# Minibinder mutations against a Lactiplantibacillus HTH LytTR-type domain-containing protein

Target sequence: MRIVTEIIAKLVEPLITIQAPRQDAQLEALTTTVAQATEAVTLVGYRQQRVKRIPSYLIKRCYSANKKLYCEVVDEDEPYELHQPLYQVVQLLPVTLFLQISQAEIVRVASIKNFSLTKTGTYQVNLTDGTTTYASRRYTQRLRKEFLK

Starting binder sequence: MSAREQFKAVAQEFADNMRDHLNEASGDPSSGEEFRNAASDLADDFADKVEAGEELDPKAFVKKLASPFDNEDFDLAAIIAVLKLYDVLERLQ

Structure prediction before any mutation:
């Protein structure tokens, strides 16, 4: 397989093109691996005495509870503790892939299954893994200018 | 899944999140389904323009979807739709 690099000044960011003679399972696996590798953000998570570098494509959500920040990871039942404030995590995570839904929580957009407005004016947010969480109506109103205007 | 199918899925998801609200507000249980079909048609128009090489703004598309609902109760649905459309368009480049 040949790798070619070309500088094109008009590009906003790097582009990867995979050219192949046919569509098959090997091409699909390569494309997936490249997509994951180009997600450059990692967080450092702590669980008991374990330290893990968590790439952003494994992150389901980050949330504050009991004055600590936690990170839920794909295919793991227990969260990792993060030793940095939520606002730094929000700044690091890809802005098109993650949405801060309250002062205390940021979620992967693709993990949102559905939601509904509760009688108290919060959103009940149901995630694809069966987790239920809540979005702040006041907070989403604050974000309206950024995403809707 | 094609870009067109992904645009339609985002529009339909937006409409589905609004379904109960639409049916209650109109008093007609077909209102949510009618909106879902209209959202799918709008997504087809969006896909046609992208395939023709037009640069389109996901915010403008979602604004058309949400135009009947100038109500902050729908802000989360609209924000999610915008983000998903940006993700789809980014992967096409």
């Amino acid at each position: 397989m040949r790798i070619v690099t070309e500088i094109i000044a008009k590009l906003v960011e790097p582009l990867i093109t995979i050219q192949a003679p046919r569509q098959d399972a090997q091409l699909e696996a390569l494309t997936t691996t490249v997509a994951q590798a180009t997600e450059a953000v990692t967080l450092v998570g702590y669980r008991q005495q374990r330290v893990k570098r968590i790439p952003s494509y494994l992150i389901k959500r980050c949330y504050s509870a009991n004055k600590k920040l936690y990170c839920e990871v794909v295919d793991e039942d227990e969260p990792y503790e993060l030793h940095q404030p939520l606002y730094q995590v929000v700044q690091l995570l890809p802005v098109t892939l993650f949405l801060q839904i309250s002062q205390a929580e940021i979620v992967r957009v693709a993990s949102i299954k559905n939601f509904s407005l509760t009688k108290t004016g919060t959103y009940q947010v149901n995630l694809t893994d069966g987790t239920t969480t809540y979005a702040s109506r006041r907070y989403t109103q604050r974000l309206r200018k950024e995403f809707l205007k | 899944m094609s870009a067109r199918e992904q645009f339609k899925a985002v529009a339909q998801e937006f409409a589905d999140n609004m379904r109960d609200h639409l049916n209650e507000a109109s008093g007609d249980p077909s209102s949510g389904e009618e909106f879902r079909n209209a959202a799918s048609d709008l997504a087809d128009d969006f896909a046609d323009k992208v395939e023709a090489g037009e640069e389109l703004d996901p915010k403008a598309f979602v604004k058309k979807l949400a135009s009947p609902f100038d109500n902050e109760d729908f802000d989360l649905a609209a924000i999610i739709a915008v983000l998903k459309l940006y993700d789809v368009l980014e992967r096409l480049q």

Every structure here, and every gain, loss or neutral effect, is a computed estimate rather than a measurement.

## Lysine 59 to arginine and isoleucine 79 to methionine

This candidate underperforms the baseline, initially the starting binder, by a wide margin in silico. In the baseline, binder Lys59 in helix 3 hydrogen-bonds to the backbone of target Glu146 and rests against Phe147. Binder Ile79 in helix 4 fits against the target's hydrophobic Leu99, Leu143 and Phe147. The candidate has no reliably placed complex. Both mutations preserve chemical character but alter shape, which suggests that this patch needs a close fit.

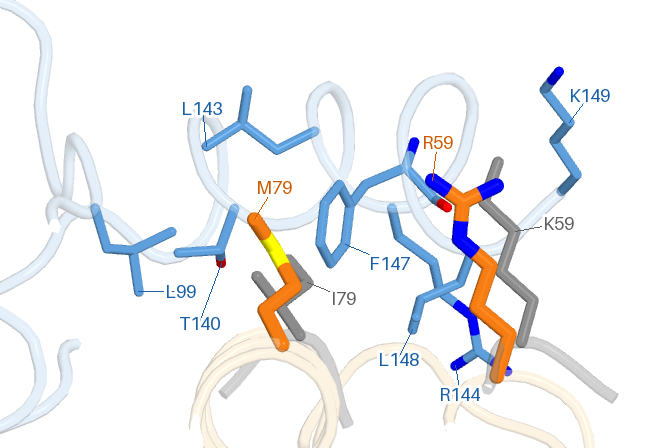
Isoleucine 79 to methionine and lysine 59 to arginine near target Leu99, Leu143 and Phe147, with old side chains gray, new ones orange and target residues blue. Throughout, dashed lines are the polar contacts of just the one model drawn; the discussion ignores those that don't recur across predictions.

## Aspartate 70 to asparagine, glutamate 72 to aspartate, alanine 77 to valine and isoleucine 79 to valine

The combination is inferior by the score, and its position on the target is uncertain. Binder Asp70, in a loop, forms a salt bridge with target Arg144 that neutral asparagine cannot keep. In helix 4, Glu72 contacts target Tyr123 and Gln141, and Ala77 lies against Phe115. Valine adds bulk at 77 and removes a carbon at 79, so crowding and a hydrophobic gap are both plausible.

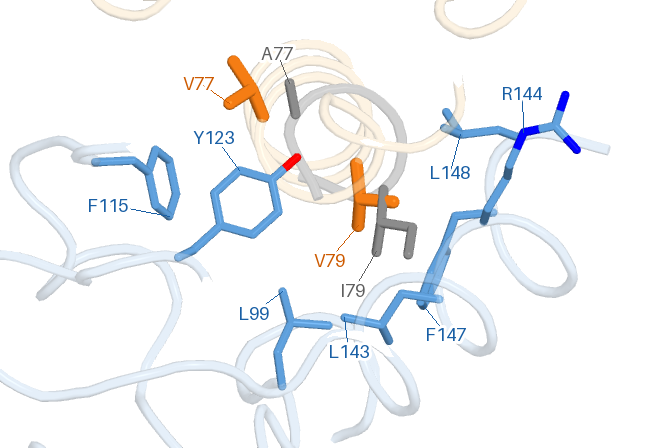
Isoleucine 79 to valine and alanine 77 to valine beside target Leu99, Phe115 and Phe147.

## Aspartate 73 to valine and leucine 83 to phenylalanine

These helix 4 mutations are predicted to be very damaging, leaving no trustworthy binding geometry. Binder Asp73 pairs with target Arg137, touches Leu117 and makes a backbone hydrogen bond to Tyr123. Valine removes its charge. Binder Leu83 sits against target Leu99, Val109 and Phe147, where an aromatic ring may be too large.

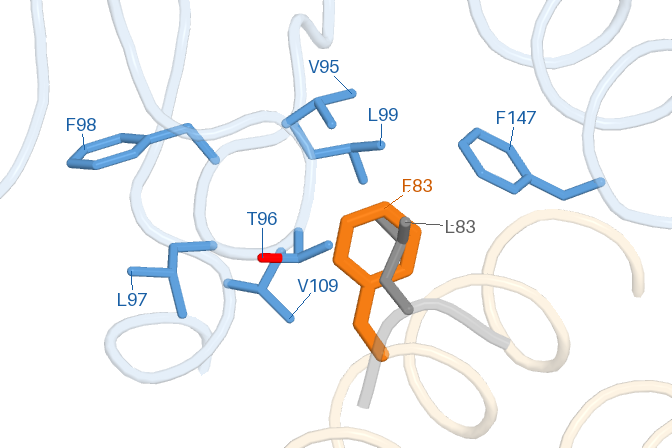
Leucine 83 to phenylalanine among target Leu97, Leu99, Val109 and Phe147.

## Methionine 18 to valine, histidine 21 to serine, leucine 83 to glycine and aspartate 87 to glutamate

This candidate is superior by the score and becomes the baseline, with all four mutations carried forward. Binder Asp87 only grazes target Leu97, whereas the longer Glu87 lies against Leu97 and Ala110 and forms a salt bridge with Arg108. Gly83 gives up leucine's hydrophobic packing and just brushes target Thr96, Leu97 and Val109. Positions 18 and 21, in helix 1, make no consistent target contact before or after.

Binder Ile80, Lys84 and Tyr86 gain contacts with target Asn114, Ala110 and Thr96, respectively. Binder Asn17 loses target Phe115, and Glu72 loses Tyr123 and Gln141. Less bulk at 83 may let helix 4 settle differently, although no mutation can be credited alone.

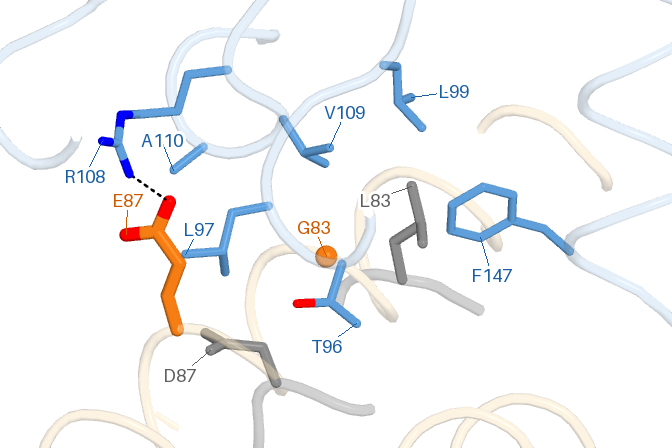
Leucine 83 to glycine and aspartate 87 to glutamate near target Leu97, Arg108, Val109 and Ala110.

## Leucine 76 to glutamine, isoleucine 80 to leucine, valine 82 to histidine and tyrosine 86 to tryptophan

This set is expected to hurt badly, and the binder finds no dependable placement. All four sites lie in helix 4. Binder Leu76 contacts target Phe115, Tyr123 and Thr140, while Ile80 contacts Ile112, Asn114 and Phe115. Binder Val82 meets target Phe147, and Tyr86 meets Thr96. Polar glutamine and histidine probably suit the aromatic surfaces poorly, and the other two mutations reshape existing contacts.

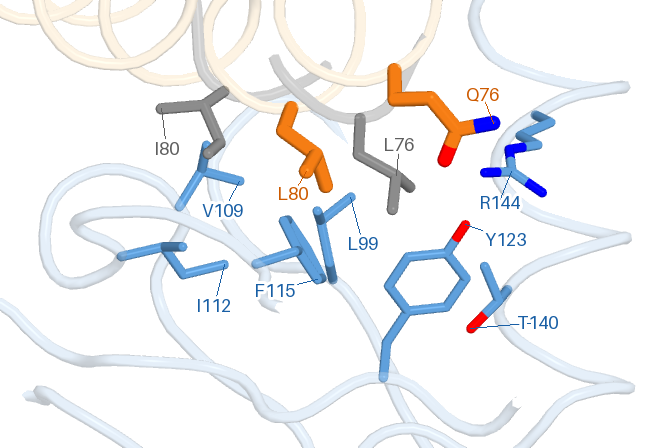
Leucine 76 to glutamine and isoleucine 80 to leucine, overlaid on the baseline pose near target Ile112, Phe115 and Tyr123.

## Isoleucine 79 to valine and tyrosine 86 to tryptophan

The pair is far inferior by the score, with no clear bound arrangement. Binder Ile79 now touches target Leu99, Leu143, Arg144 and Phe147, and valine may underfill that space. Tryptophan puts a larger ring beside target Thr96. Each mutation also appears in an earlier unfavorable candidate, so either could be responsible.

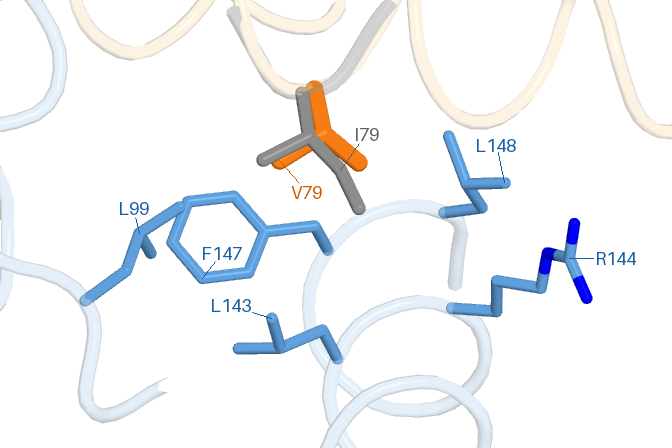
Isoleucine 79 to valine, overlaid on the baseline pose beside target Leu99, Leu143 and Phe147.

## Glutamate 13 to proline, aspartate 20 to glutamate, glutamate 24 to arginine and leucine 76 to tyrosine

In silico, this candidate underperforms severely and yields no reliable complex. In binder helix 1, Glu13 only skims target Lys113, while Asp20 and Glu24 have no lasting target contact. Proline could still disrupt that helix, since it lacks a backbone amide hydrogen. At 76, tyrosine brings a bulky ring and a hydroxyl where leucine fits against target Phe115 and Tyr123.

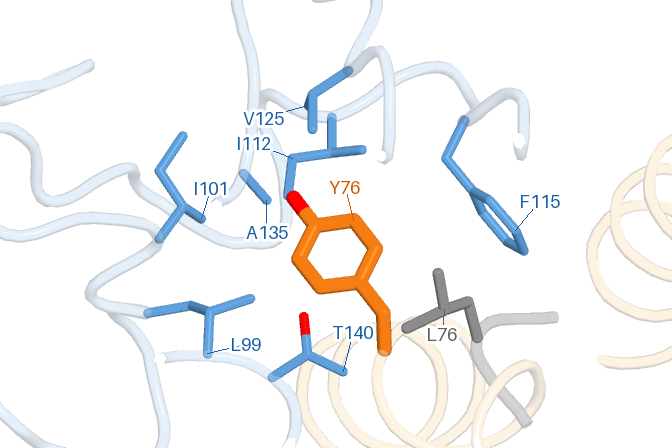
Leucine 76 to tyrosine near target Ile112, Phe115 and Thr140.

## Lysine 59 to glutamate and glutamate 87 to valine

These mutations are predicted to be highly damaging, and the docking is unresolved. Valine cannot maintain binder Glu87's salt bridge with target Arg108. Glutamate at 59 shortens the side chain resting on target Phe147 and puts negative charge near Glu146. Either could contribute, though the earlier arginine candidate suggests that positive charge at 59 may not be enough.

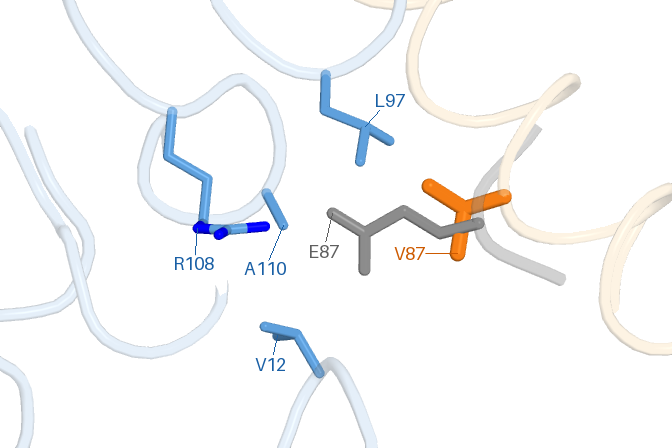
Glutamate 87 to valine beside target Leu97, Arg108 and Ala110.

## Glutamate 72 to lysine, alanine 78 to aspartate, isoleucine 80 to threonine and tyrosine 86 to methionine

The candidate is greatly inferior by the score and has no credible placement. Aspartate puts a charge where binder Ala78 meets target Leu148, and threonine makes position 80 smaller and more polar beside target Ile112 and Phe115. Both probably weaken hydrophobic packing. Lysine also reverses the charge of binder Glu72, which grazes target Arg144, and methionine removes the ring beside target Thr96.

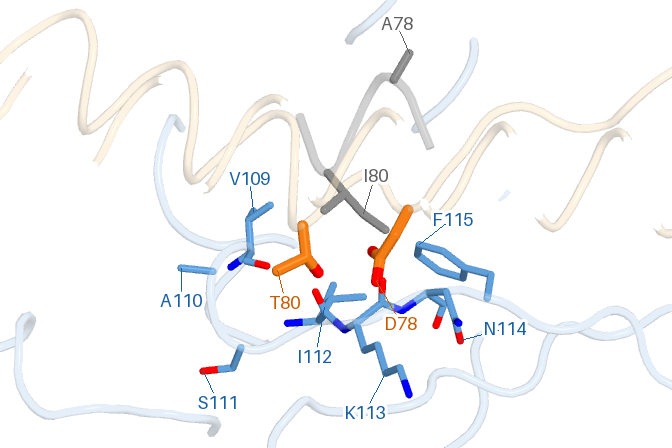
Isoleucine 80 to threonine and alanine 78 to aspartate, overlaid on the baseline pose with target Val109, Ile112 and Phe115.

## Isoleucine 80 to lysine and glutamate 87 to glutamine

Together these are expected to hurt considerably, with the binder's position left undetermined. Lysine introduces a charge against target Ile112 and Phe115, where burying it would probably be costly. Glutamine keeps the length of binder Glu87 but lacks the charge that pairs with target Arg108.

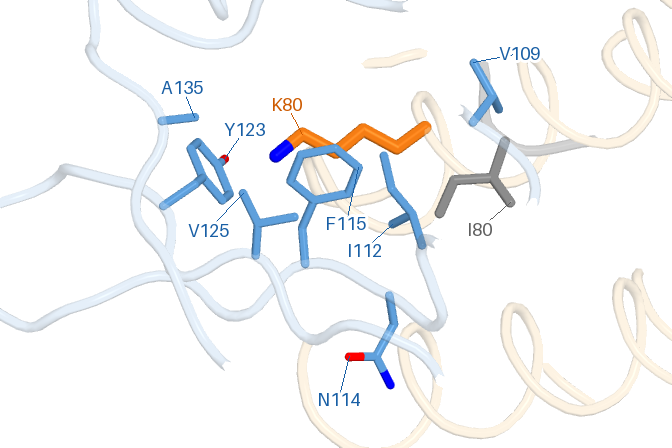
Isoleucine 80 to lysine, overlaid on the baseline pose near target Val109, Ile112 and Phe115.

## Glutamate 13 to aspartate, glutamate 72 to isoleucine, isoleucine 79 to valine and lysine 84 to glutamate

This combination strongly underperforms in silico and gives no convincing complex. Binder Glu13 and Glu72 make only glancing target contacts in the baseline, so suspicion falls more on the other sites. Valine again trims position 79 against target Leu99, Leu143 and Phe147. Glutamate reverses the charge of binder Lys84, which lies against target Ala110, and may repel the binder's own Glu87.

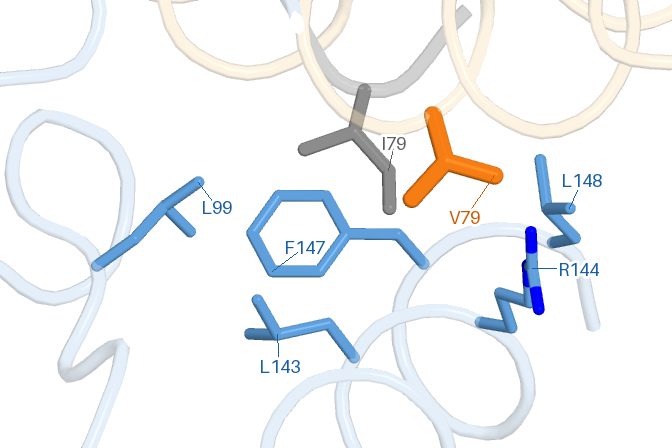
Isoleucine 79 to valine, overlaid on the baseline pose among target Leu99, Leu143, Arg144 and Phe147.

## Aspartate 41 to lysine and tyrosine 86 to histidine

The pair is predicted to be highly advantageous, and both mutations enter the baseline. Binder His86 keeps tyrosine's contact with target Thr96 using a smaller ring. Position 41, in helix 2, has no persistent target contact with either side chain. Elsewhere, binder Lys63 comes to rest on target Phe147 and hydrogen-bonds to the backbone of Phe147 and Leu148, while binder Asp75 loses its contact with Leu148. The gain may come from better seating of helix 3; contacts at the mutated sites do not explain it.

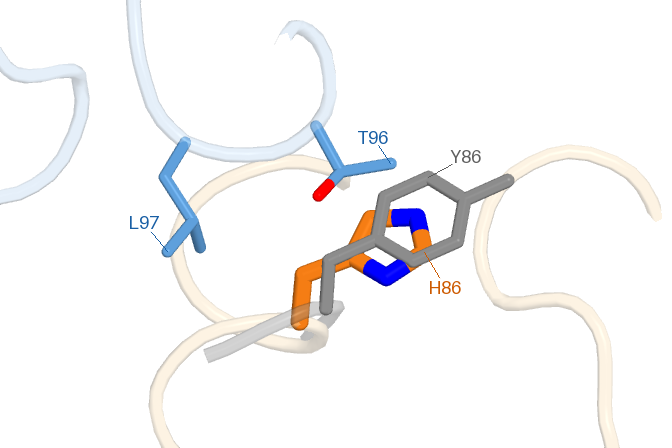
Tyrosine 86 to histidine beside target Thr96 and Leu97.

## Histidine 86 to phenylalanine and leucine 89 to tyrosine

This candidate outperforms the baseline by a large margin in silico and replaces it. Binder Phe86 only lightly touches target Thr96 and Leu97, whereas histidine packs against Thr96. Position 89 in helix 4 makes no regular target contact before or after.

The new contacts appear in helix 1, where binder Phe14 meets target Lys113 and Phe115, and Asn17 meets Lys113. Binder Lys59 and Lys63 lose their hydrogen bonds to the target Phe147 backbone, and Lys63 also stops packing against that residue. An indirect shift that engages helix 1 is a possible explanation.

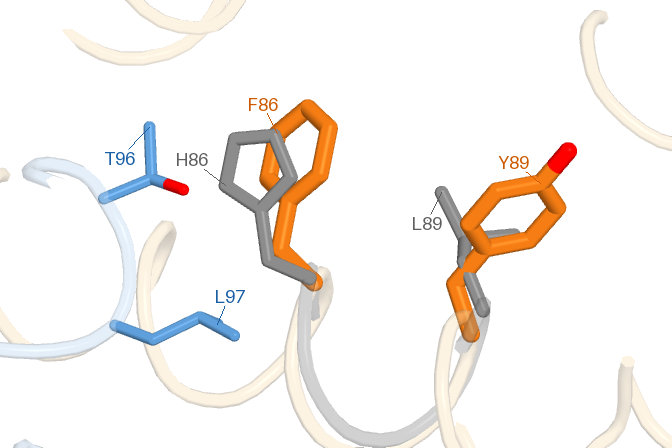
Histidine 86 to phenylalanine and leucine 89 to tyrosine, shown with target Thr96 and Leu97.

## Leucine 76 to lysine and alanine 77 to leucine

These mutations are expected to hurt greatly, and no bound orientation is well supported. Binder Leu76 covers target Phe115 and Tyr123, with Ala77 also against Phe115. Lysine adds charge to this hydrophobic contact, and leucine may overcrowd position 77. That reading agrees with the earlier glutamine and tyrosine candidates at 76 and the valine candidate at 77.

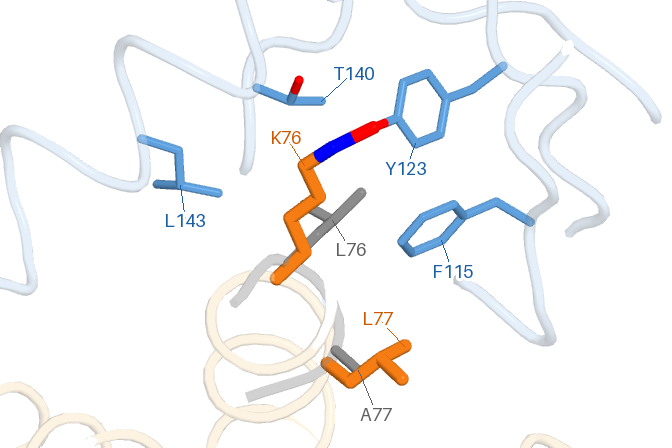
Leucine 76 to lysine and alanine 77 to leucine near target Phe115, Tyr123 and Thr140.

## Glutamate 72 to glycine and aspartate 75 to arginine

The pair is predicted to be tolerated, with about the same result as the baseline, which stays in place. Binder Glu72 by now forms salt bridges with target Arg137 and Arg144 and a hydrogen bond with Gln141. Gly72 makes only a backbone hydrogen bond to Arg144. Binder Arg75 loses aspartate's salt bridge with Arg144 but still lies against it and Leu148.

A new salt bridge from binder Lys59 to target Glu146, and contact between binder Ile79 and target Arg144, may compensate. The two acidic side chains appear dispensable in this setting.

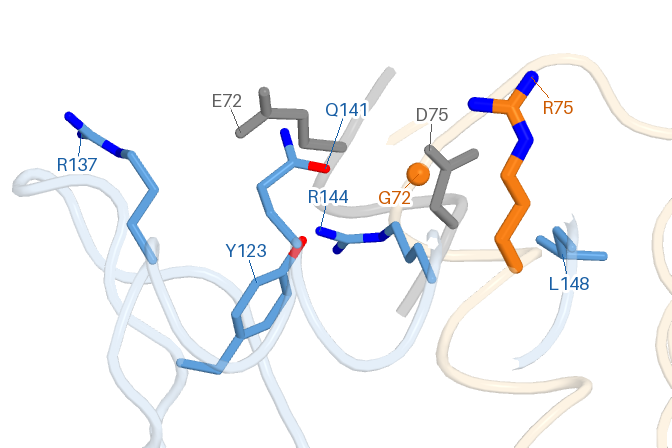
Glutamate 72 to glycine and aspartate 75 to arginine near target Arg137, Gln141 and Arg144.

## Valine 62 to tyrosine and aspartate 73 to serine

This candidate is roughly level by the score and is not carried forward. Binder Ser73 retains aspartate's hydrogen bond and packing with target Tyr123 and adds a backbone hydrogen bond, suggesting that a small polar residue suffices. In helix 3, Tyr62 keeps valine's contact with target Phe147 but loses Leu148. Binder Lys63, Ala66 and Glu72 gain packing against target Lys149, Leu148 and Tyr123, respectively, while binder Lys59 loses Glu146 and Phe147. These shifts seem to balance.

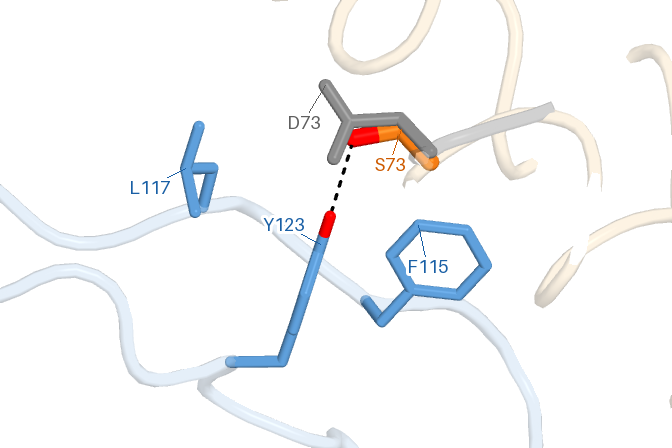
Aspartate 73 to serine beside target Phe115, Leu117 and Tyr123.

## The resulting binder

The best design is the candidate that introduces Phe86 and Tyr89, and it also carries Val18, Ser21, Lys41, Gly83 and Glu87. It is far superior to the starting binder by the score, with a confidently predicted interface.

Final binder sequence: MSAREQFKAVAQEFADNVRDSLNEASGDPSSGEEFRNAASKLADDFADKVEAGEELDPKAFVKKLASPFDNEDFDLAAIIAVGKLFEVYERLQ

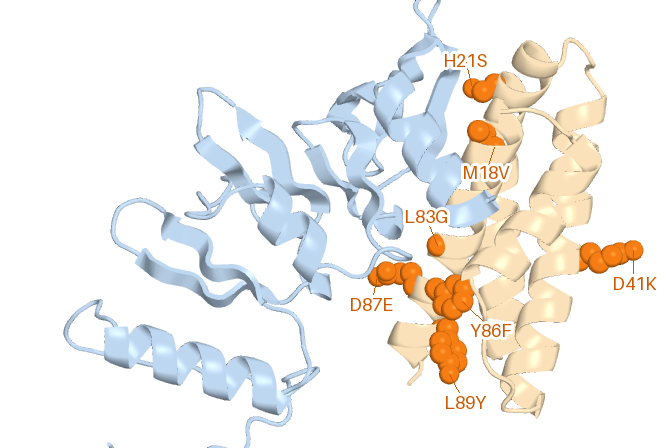
The whole final complex, with the target pale blue, the binder pale orange and side chains that differ from the start as orange spheres.

## What the predictions favor

The predictions favor a closely fitted hydrophobic face on binder helix 4: Leu76 against target Phe115 and Tyr123, small Ala77 against Phe115, Ile79 against Leu99, Leu143 and Phe147, and Ile80 against Ile112 and Phe115. Every candidate altering these positions does worse, even with conservative replacements, although each carries several mutations.

Around this core, the favored binder has Glu87 paired with target Arg108, Lys84 hydrogen-bonding to the Val109 and Ile112 backbone, and a small polar residue at 73 for Tyr123. Binder Lys59, Val62 and Lys63 cover the target's C-terminal end, from Glu146 to Lys149. In helix 1, binder Phe14 and Val18 add hydrophobic contact with target Phe115, and Ser21 hydrogen-bonds to its backbone. Glycine at 83 and histidine or phenylalanine at 86 accompany the gains, while the acidic residues at 72 and 75 appear replaceable.

The changes to avoid, on these predictions, are added charge, polarity or altered shape in the hydrophobic core, extra bulk at 77 or 83, tryptophan at 86, acidic residues at 59 or 84, and loss of the negative charge at 87.